Client: The target is the PpiC domain of the periplasmic chaperone PpiD from Haemophilus ducreyi.

Target sequence: KGETHLAHIQLANEEKAKQVAEALKQGTDFAMLANDTSTDSLSAQQGGDLGWTKAGIFPEIFEQTANALAINEVSEPVKVDNNYHIIKVLD

Starting nanobody, numbered sequentially: QVQLQESGGGLVQAGSSLRLACAATGSILSLYFVGWYRQAPGKQRGMVAIITPKGRIDYADSVKGRFTISRDNAKNTVYLQMNSLKPEDTATYYCHAFFIGDEDEDEDDNNYWGQGTQVTVSS

Folding the sequences together gives this model.
């Protein structure tokens, strides 16, 4: 209750984020891209999986983006602080 | 400038094996996400197998257990070993390479396709 199962791919710049988004559209697996490209080393090894998270622990833009997604939906790249994120709602 | 050349296609009977090769010039393939895609007439192009710069591998469900992707860095070549071929595997097979990284000069050139090699599997 009040928890969401999320994943993300964190990228250092918009160019990399657009490249990853394009790869996702072409059918490359989200977890595979996270493992290979995400700069968030903790989640990258877990396919981008952040686990079950409570509301209020992420920056507002990140949470707003995640809240607009359906289960298994992947966001467009969104800028959060100094990085870009592609966010997925897991089960 | 990256160029990809596929080879190894042909006409074979069901149950046979083929090995496709994708050789590259103008780049180092180990730095790329390299995949095999296939397209049969009237169908959309679909992913078959992909290998990442870090060596992670994924397959389409329809080929798991029968196909193996591998990379030989010394030859700058990615292979697709196709075993237990079925008529449903008949398609043009394309090698695809894309780069994720800093591209300052030509962002439209981070994505390359070969010309394709035909695989036909008869019953």
């Amino acid at each position: 209750k009040g928890e969401t199962h999320l994943a993300h791919i964190q990228l250092a710049n918009e160019e990399k984020a657009k490249q990853v988004a394009e790869a996702l559209k072409q059918g490359t697996d989200f977890a595979m891209l996270a493992n290979d490209t995400s700069t968030d080393s903790l989640s990258a090894q877990q396919g981008g999986d952040l686990g079950w998270t409570k509301a209020g622990i992420f920056p507002e833009i990140f949470e707003q983006t995640a809240n607009a997604l359906a289960i298994n939906e992947v966001s467009e790249p969104v800028k959060v602080d100094n990085n870009y994120h592609i966010i997925k709602v897991l089960d | 400038q990256v160029q990809l050349q596929e080879s190894g296609g042909g006409l074979v009977q069901a149950g046979s094996s083929l090995r496709l090769a994708c050789a590259a010039t103008g780049s180092i393939l180990s730095l790329y996400f390299v995949g095999w895609y296939r397209q049969a007439p009237g169908k959309q192009r679909g992913m078959v197998a992909i290998i990442t710069p870090k060596g992670r591998i994924d397959y389409a469900d329809s080929v798991k257990g029968r196909f193996t992707i591998s990379r030989d860095n010394a030859k700058n070549t990615v292979y697709l070993q196709m075993n237990s071929l079925k008529p449903e595997d008949t398609a043009t097979y394309y090698c695809h390479a894309f780069f994720i990284g800093d591209e300052d000069e030509d962002e439209d050139d981070n994505n390359y396709w070969g010309q394709g090699t035909q695989v036909t599997v008869s019953s």

Consultant: All structures and outcomes here are computed predictions, with no experimental check.

Client: What does D102W+E103A do in the nanobody's CDR3?

Consultant: Predicted binding is reduced. In the parent sequence, Asp102 forms a salt bridge with the target's Lys16, while Glu103 only grazes Glu15 and Gln19. Tryptophan cannot supply that charge pairing, but the variant has no reliable pose, and neither substitution can be singled out.

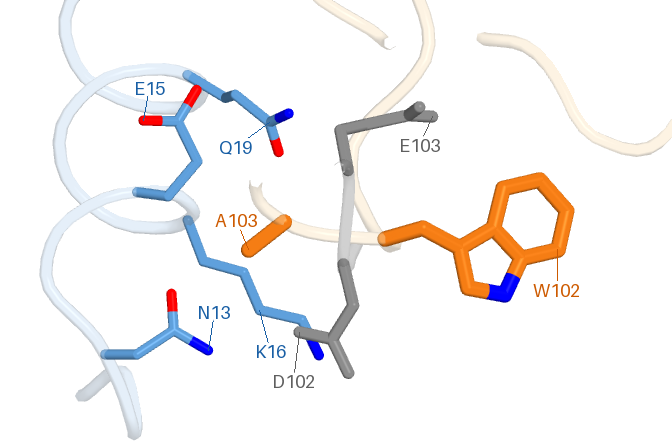
D102W+E103A near the target's Glu15, Lys16 and Gln19, with old side chains gray, new ones orange and target residues blue. Throughout, dashed lines are the polar contacts of just the one model drawn; some don't hold up in repeat predictions, and the text doesn't count them.

Client: And T52S, in CDR2?

Consultant: That brings a large predicted gain, and it enters the parent sequence. Serine keeps threonine's hydrogen bond to the target's Asp36 and its contact with Met32, but no longer packs against Asp36. Elsewhere, the binder's Phe33 reaches Met32, Phe98 reaches Thr28 and Ile100 reaches Lys16, while Asp58 leaves Met32. Removing a methyl group while keeping the hydroxyl may let the surfaces settle together better.

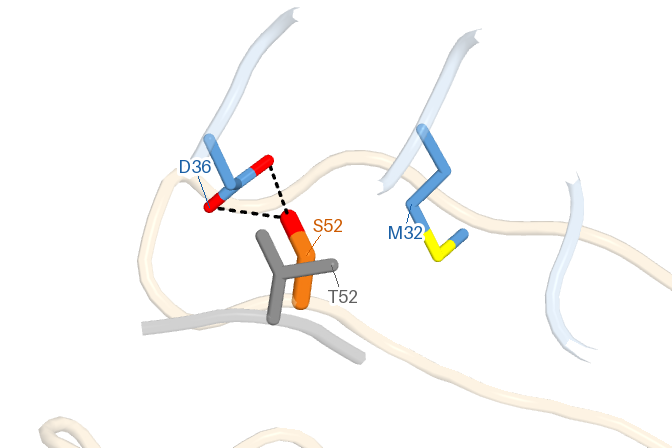
T52S beside the target's Met32 and Asp36.

Client: What about G101W in CDR3?

Consultant: Predicted affinity decreases sharply. The backbone hydrogen bond from this position to the target's Gln19 survives, but the indole adds no packing, and the binder's Phe33 loses the target's Thr37. The loop may need glycine's small size or flexibility.

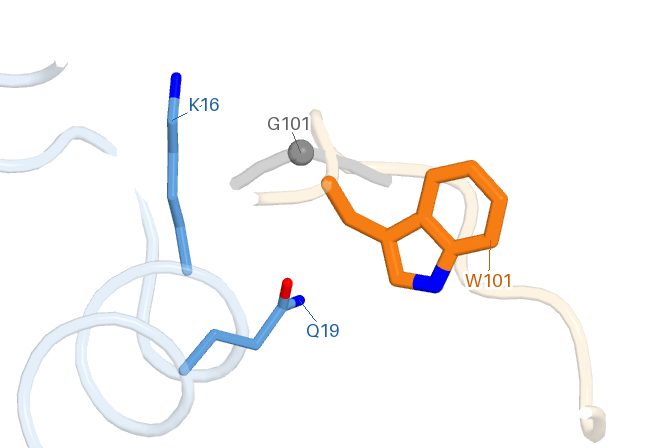
G101W with the target's Lys16 and Gln19.

Client: How does F98G, in the same loop, compare?

Consultant: It is far inferior by the score. The binder's Phe98 rests against the target's Ala23 and Thr28, and with glycine the complex cannot be modelled with confidence. The ring probably supplies nonpolar surface that holds CDR3 on the target.

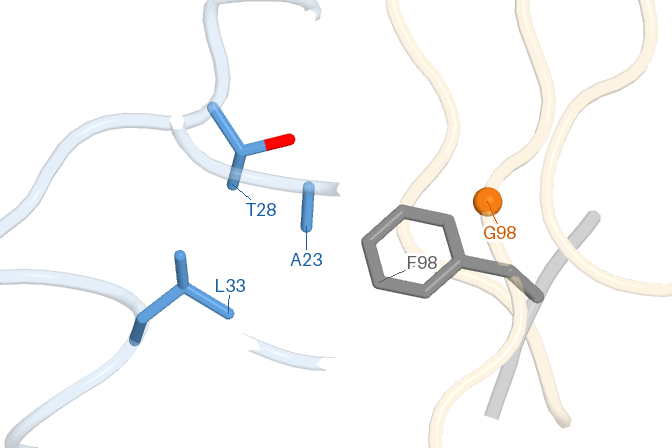
F98G facing the target's Ala23, Thr28 and Leu33.

Client: What happens with H96L+I100L, both in CDR3?

Consultant: The variant is predicted to bind much more weakly. Position 96 only brushes the target's Gln26 with either side chain. Ile100 packs against the target's Lys16, Gln19, Val20 and Thr37; leucine keeps Gln19 and Thr37 but loses Val20, and meets Lys16 through a backbone hydrogen bond instead. The binder's Gly101 also loses its bond to Gln19. Isoleucine's branching may fit better, though the paired change leaves that unproven.

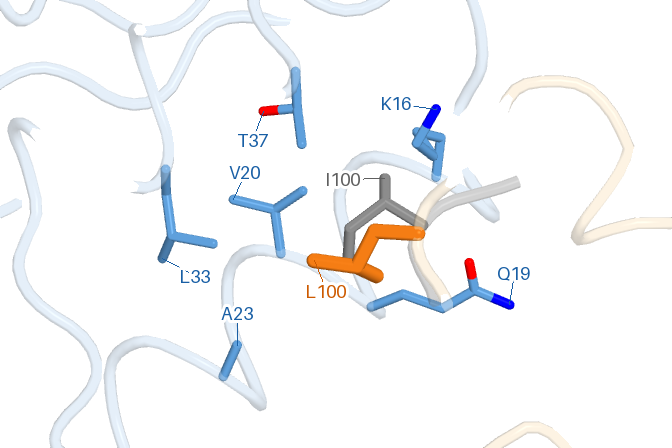
I100L among the target's Lys16, Gln19, Val20 and Thr37.

Client: What is the result for K54V in CDR2?

Consultant: A predicted loss. The binder's Lys54 hydrogen-bonds to the backbone of the target's Asn35, packs against Asp36 and bonds to it through its own backbone. Valine, short and nonpolar, hardly reaches Asp36. A new salt bridge from the binder's Arg56 to Asp36 apparently does not compensate.

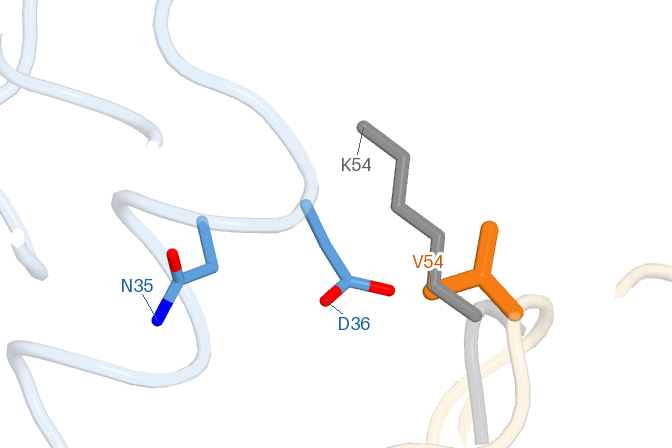
K54V next to the target's Asn35 and Asp36.

Client: And the CDR3 pair I100Y+D102Y?

Consultant: Predicted binding is greatly reduced, and no dependable pose emerges. In the current parent sequence, Asp102 lies near the target's like-charged Glu15, so removing its charge could seem attractive. However, the variant also replaces Ile100, which nestles against the target's Val20 and Thr37. Tyrosine may be too bulky there, but either substitution could be responsible.

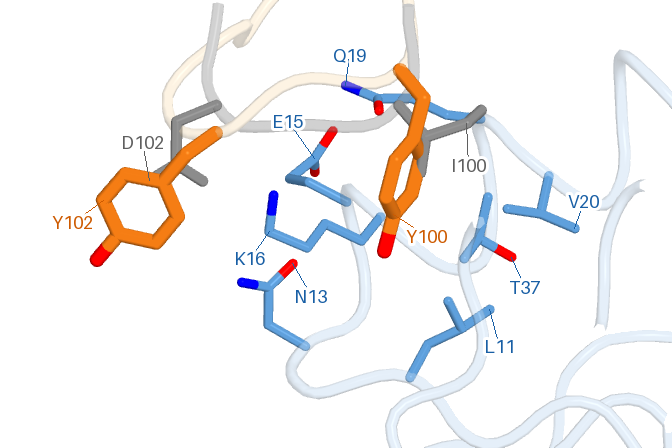
I100Y+D102Y with the target's Glu15, Lys16, Gln19, Val20 and Thr37.

Client: What does E103Y do, further along CDR3?

Consultant: Predicted binding is essentially unchanged. The binder's Glu103 makes a backbone hydrogen bond to the target's Glu15 while bringing a like charge close to it. Tyrosine trades both for packing against Glu15, and the effects may cancel. The parent sequence keeps glutamate.

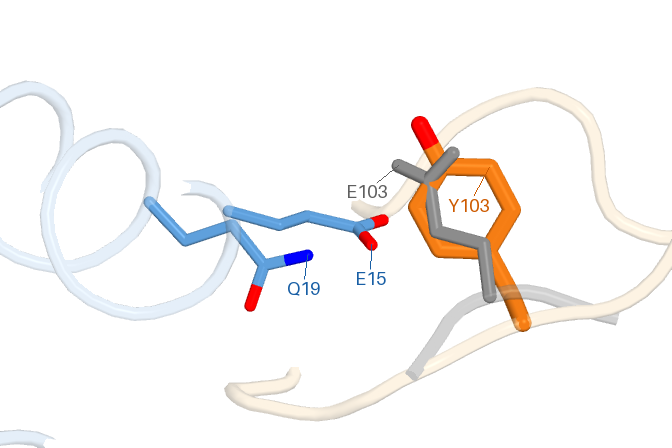
E103Y near the target's Glu15 and Gln19.

Client: How about N110H, late in CDR3?

Consultant: It is about level by the score, so asparagine stays. Both side chains lie against the target's Gln19, and histidine adds a hydrogen bond to it. Such a bond may merely replace one to water, with little net benefit.

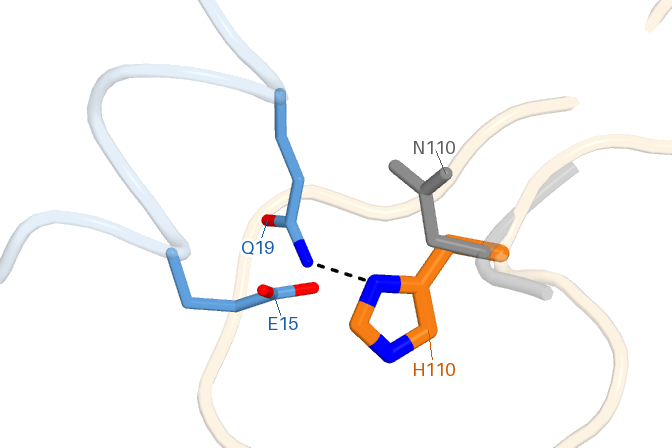
N110H with the target's Glu15 and Gln19.

Client: What comes of D58Q in CDR2?

Consultant: Predicted affinity increases, and the substitution is carried forward. The binder's Asp58 sits close to the target's Asp29, an unfavorable pairing of negative charges. Glutamine hydrogen-bonds to Asp29 and to the backbone of Gly27 and Asp29, and packs against Thr28 and Asp29. The binder's framework residue Tyr37 also gains a bond to the backbone of Gln26. A longer, neutral amide seems to suit this target loop, relieving repulsion while reaching its polar groups.

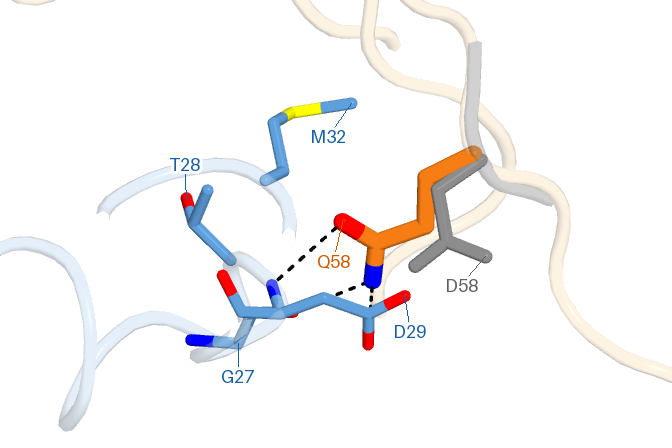
D58Q at the target's Gly27, Thr28 and Asp29.

Client: And I28S+I57L, in CDR1 and CDR2 respectively?

Consultant: This variant is superior by the score and becomes the parent sequence. The binder's position 28 has no lasting target contact before or after, and position 57 only skims the target's Met32, so direct contacts do not explain the gain. Elsewhere, the binder's Phe98 shifts from Gln19 and Glu22 to Thr28 and Leu33, Asn110 packs against Gln19, and Phe33 leaves Thr28. The effect may be indirect, and neither substitution can take the credit alone.

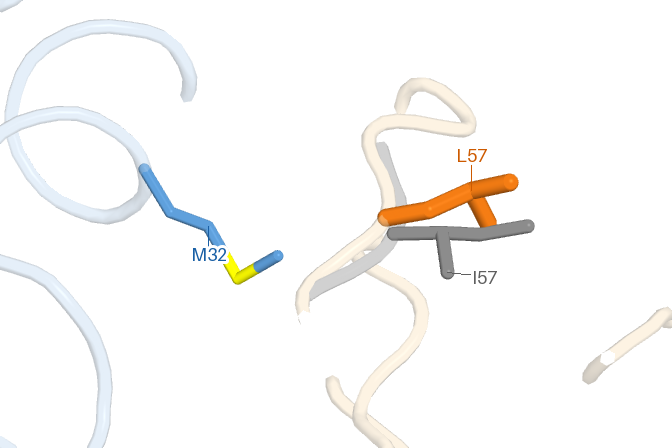
I57L near the target's Met32.

Client: What does F33N do in CDR1?

Consultant: It causes a large predicted loss. The binder's Phe33 lies against the target's Met32, Leu33, Asp36 and Thr37, whereas asparagine holds no stable contact. In CDR2, Ser52 loses Met32 and Lys54 loses its hydrogen bonds to Asn35 and Asp36. The ring appears both to cover a largely nonpolar helical patch and to steady the neighboring loop.

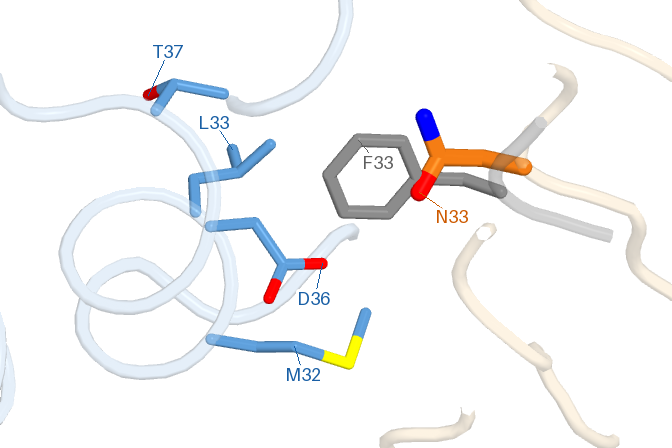
F33N against the target's Met32, Leu33, Asp36 and Thr37.

Client: What about F33Y+I50W, across CDR1 and CDR2?

Consultant: The variant is far inferior by the score, and its placement on the target is uncertain. The binder's Ile50 normally packs against the target's Thr28 and Met32, and Phe33 shares Met32 with it. Enlarging both may overcrowd that patch, though this does not show whether either substitution would be tolerated alone.

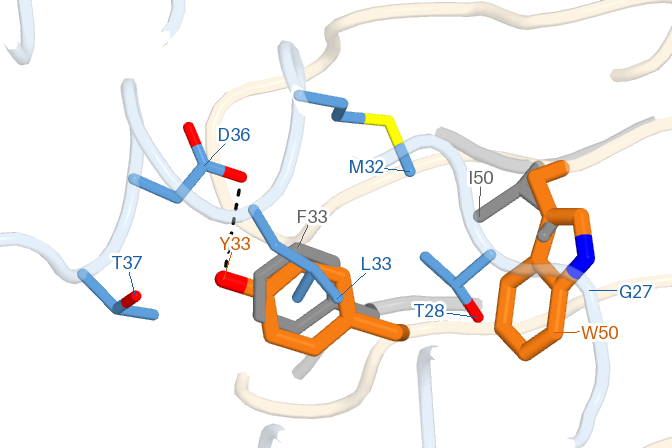
F33Y+I50W with the target's Thr28, Met32, Leu33 and Asp36.

Client: How does F98Y fare in CDR3?

Consultant: It is predicted to bind more weakly. Phenylalanine contacts the target's Ala23, Thr28 and Leu33, while tyrosine retains only Ala23, and the binder's Asn110 slips off Gln19. The added hydroxyl probably fits this mostly nonpolar site poorly. Together with the glycine result, that suggests a preference for a plain aromatic ring.

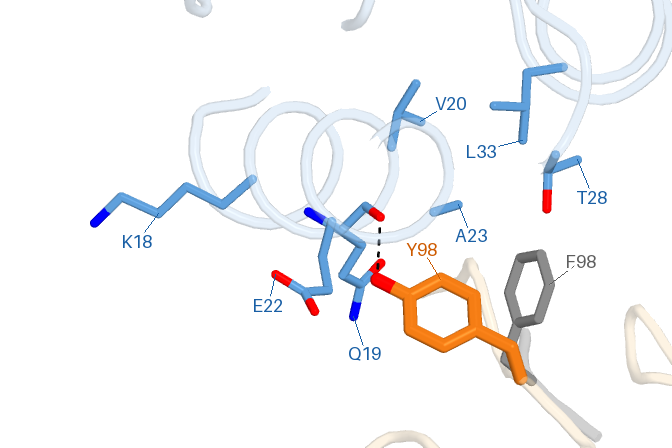
F98Y beside the target's Ala23, Thr28 and Leu33.

Client: And S52K in CDR2?

Consultant: Predicted affinity decreases steeply. The binder's Ser52 touches the target's Met32 and hydrogen-bonds to Asp36. Lysine could in principle pair with that aspartate, yet it yields no trustworthy pose. Since serine also outperforms threonine, the likely constraint is space.

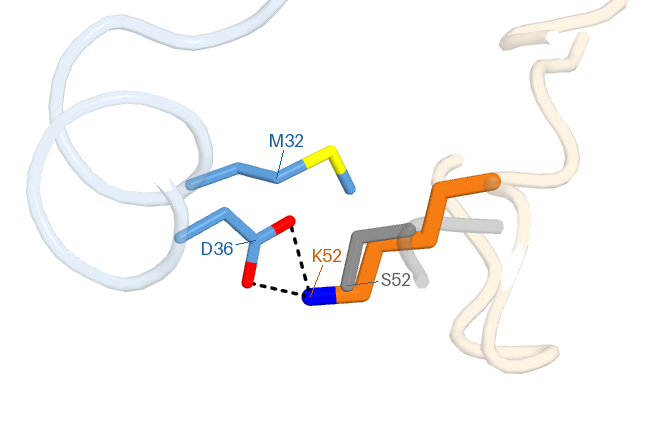
S52K with the target's Met32 and Asp36.

Client: What is the effect of E103D in CDR3?

Consultant: There is no clear change in predicted binding, and glutamate is retained. Either acid leaves a negative charge near the target's Glu15. With tyrosine also making little difference, this position looks tolerant.

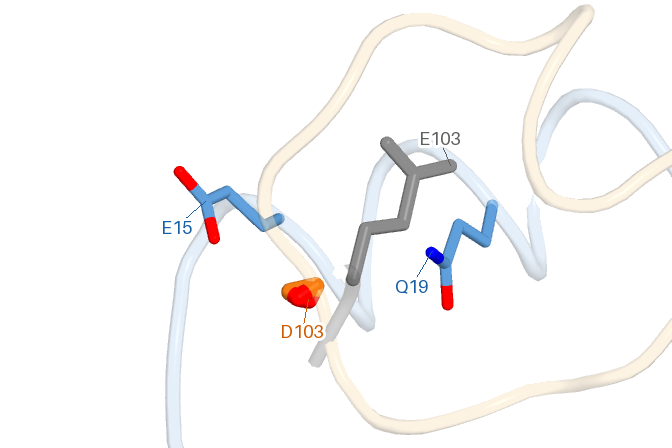
E103D near the target's Glu15 and Gln19.

Client: What happens with R56S+Q58K, both in CDR2?

Consultant: Predicted binding is strongly reduced. Serine keeps Arg56's hydrogen bond to the target's Asn35 but loses the packing. Lys58 forms a salt bridge with the target's Asp29, yet gives up glutamine's bonds to the backbone of Gly27 and Asp29 and its contact with Thr28. The binder's Phe98 also loses Thr28 and Leu33. The salt bridge seems not to cover these losses, though each substitution's share is unknown.

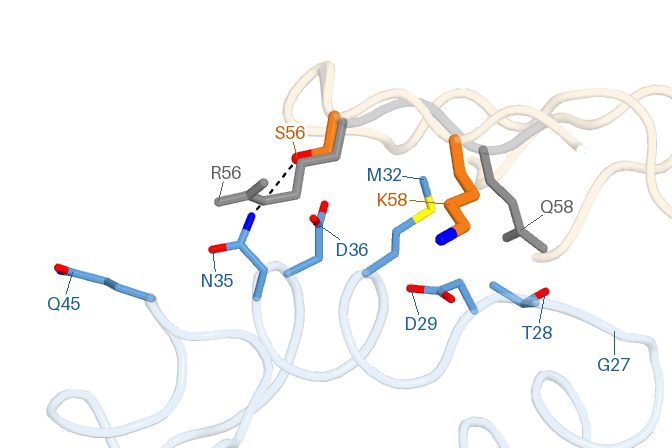
R56S+Q58K with the target's Gly27, Thr28, Asp29 and Asn35.

Client: And L57V+I100G, in CDR2 and CDR3?

Consultant: The predicted loss is large. Position 57 remains in only glancing contact with the target's Met32, but Gly100 loses all of isoleucine's packing against Lys16, Gln19, Val20 and Thr37. The binder's Phe99 moves onto Gln19, Val20 and Ala23, while Tyr37 loses its bond to Gln26 and Gln58 loses one to Asp29. Removing isoleucine is the likelier cause, although it is not isolated here.

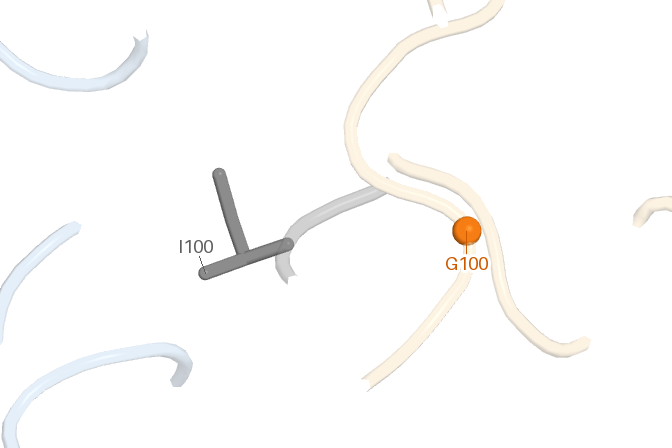
I100G, with the old binder laid onto the new pose and no target residue close enough to draw.

Client: What about Q58R+G101K, also in CDR2 and CDR3?

Consultant: The variant is predicted to bind far more weakly. Arg58 makes a salt bridge with the target's Asp29 but lacks glutamine's bonds to the target backbone. Lys101 keeps the backbone bond to the target's Gln19 and adds packing there. The binder's Asp102 gains a salt bridge with Lys16, but Ile100 loses Thr37, and the bonds from Tyr37 to Gln26 and from Lys54 to Asn35 disappear. Either substitution could be responsible, since both positions also feature in other unfavorable variants.

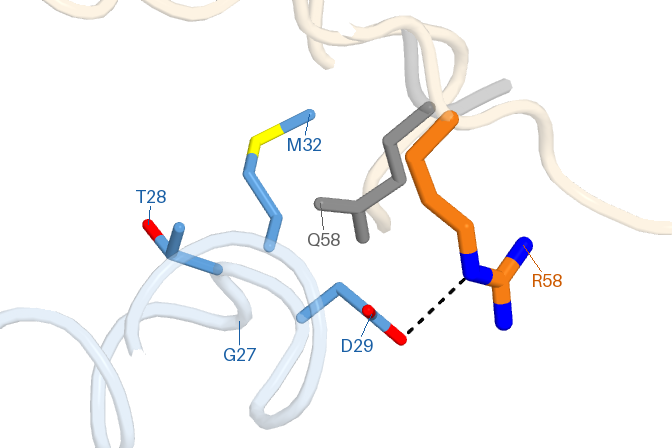
Q58R at the target's Gly27, Thr28 and Asp29.

Client: Which design is best overall?

Consultant: The one carrying I28S+T52S+I57L+D58Q. It is far superior to the starting nanobody by the score, and its interface is predicted with confidence.

Its sequence is: QVQLQESGGGLVQAGSSLRLACAATGSSLSLYFVGWYRQAPGKQRGMVAIISPKGRLQYADSVKGRFTISRDNAKNTVYLQMNSLKPEDTATYYCHAFFIGDEDEDEDDNNYWGQGTQVTVSS

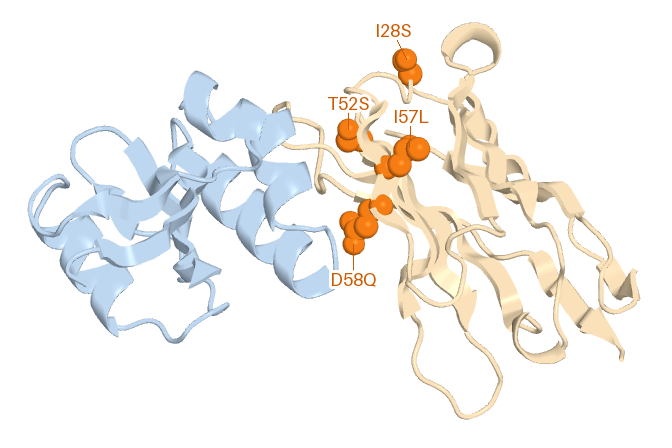
The final complex, with the target pale blue, the binder pale orange and side chains that differ from the start as orange spheres.

Client: So what does this target want from a binder?

Consultant: The predictions favor closely fitted nonpolar side chains on its helices. That means phenylalanine at binder position 33 over the target's Met32, Leu33, Asp36 and Thr37, and another at 98 against Ala23, Thr28 and Leu33. Isoleucines at 50 and 100 complete the packing, though the variants change them only in pairs with other positions.

Around that core, they favor a small hydroxyl at binder position 52 for the target's Asp36, lysine at 54 for Asn35 and Asp36, and neutral glutamine at 58 for the loop from Gly27 to Asp29. The binder's Tyr37, Arg56 and Gly101 add hydrogen bonds to Gln26, Asn35 and Gln19, respectively. Positions 103 and 110 appear more forgiving.

The predictions argue against bulk at binder positions 52 and 101, shrinking or adding polarity to the phenylalanines, and placing an acid beside the target's Asp29. A new salt bridge is no guarantee of a predicted gain when packing and hydrogen bonds to the target's backbone are lost along the way.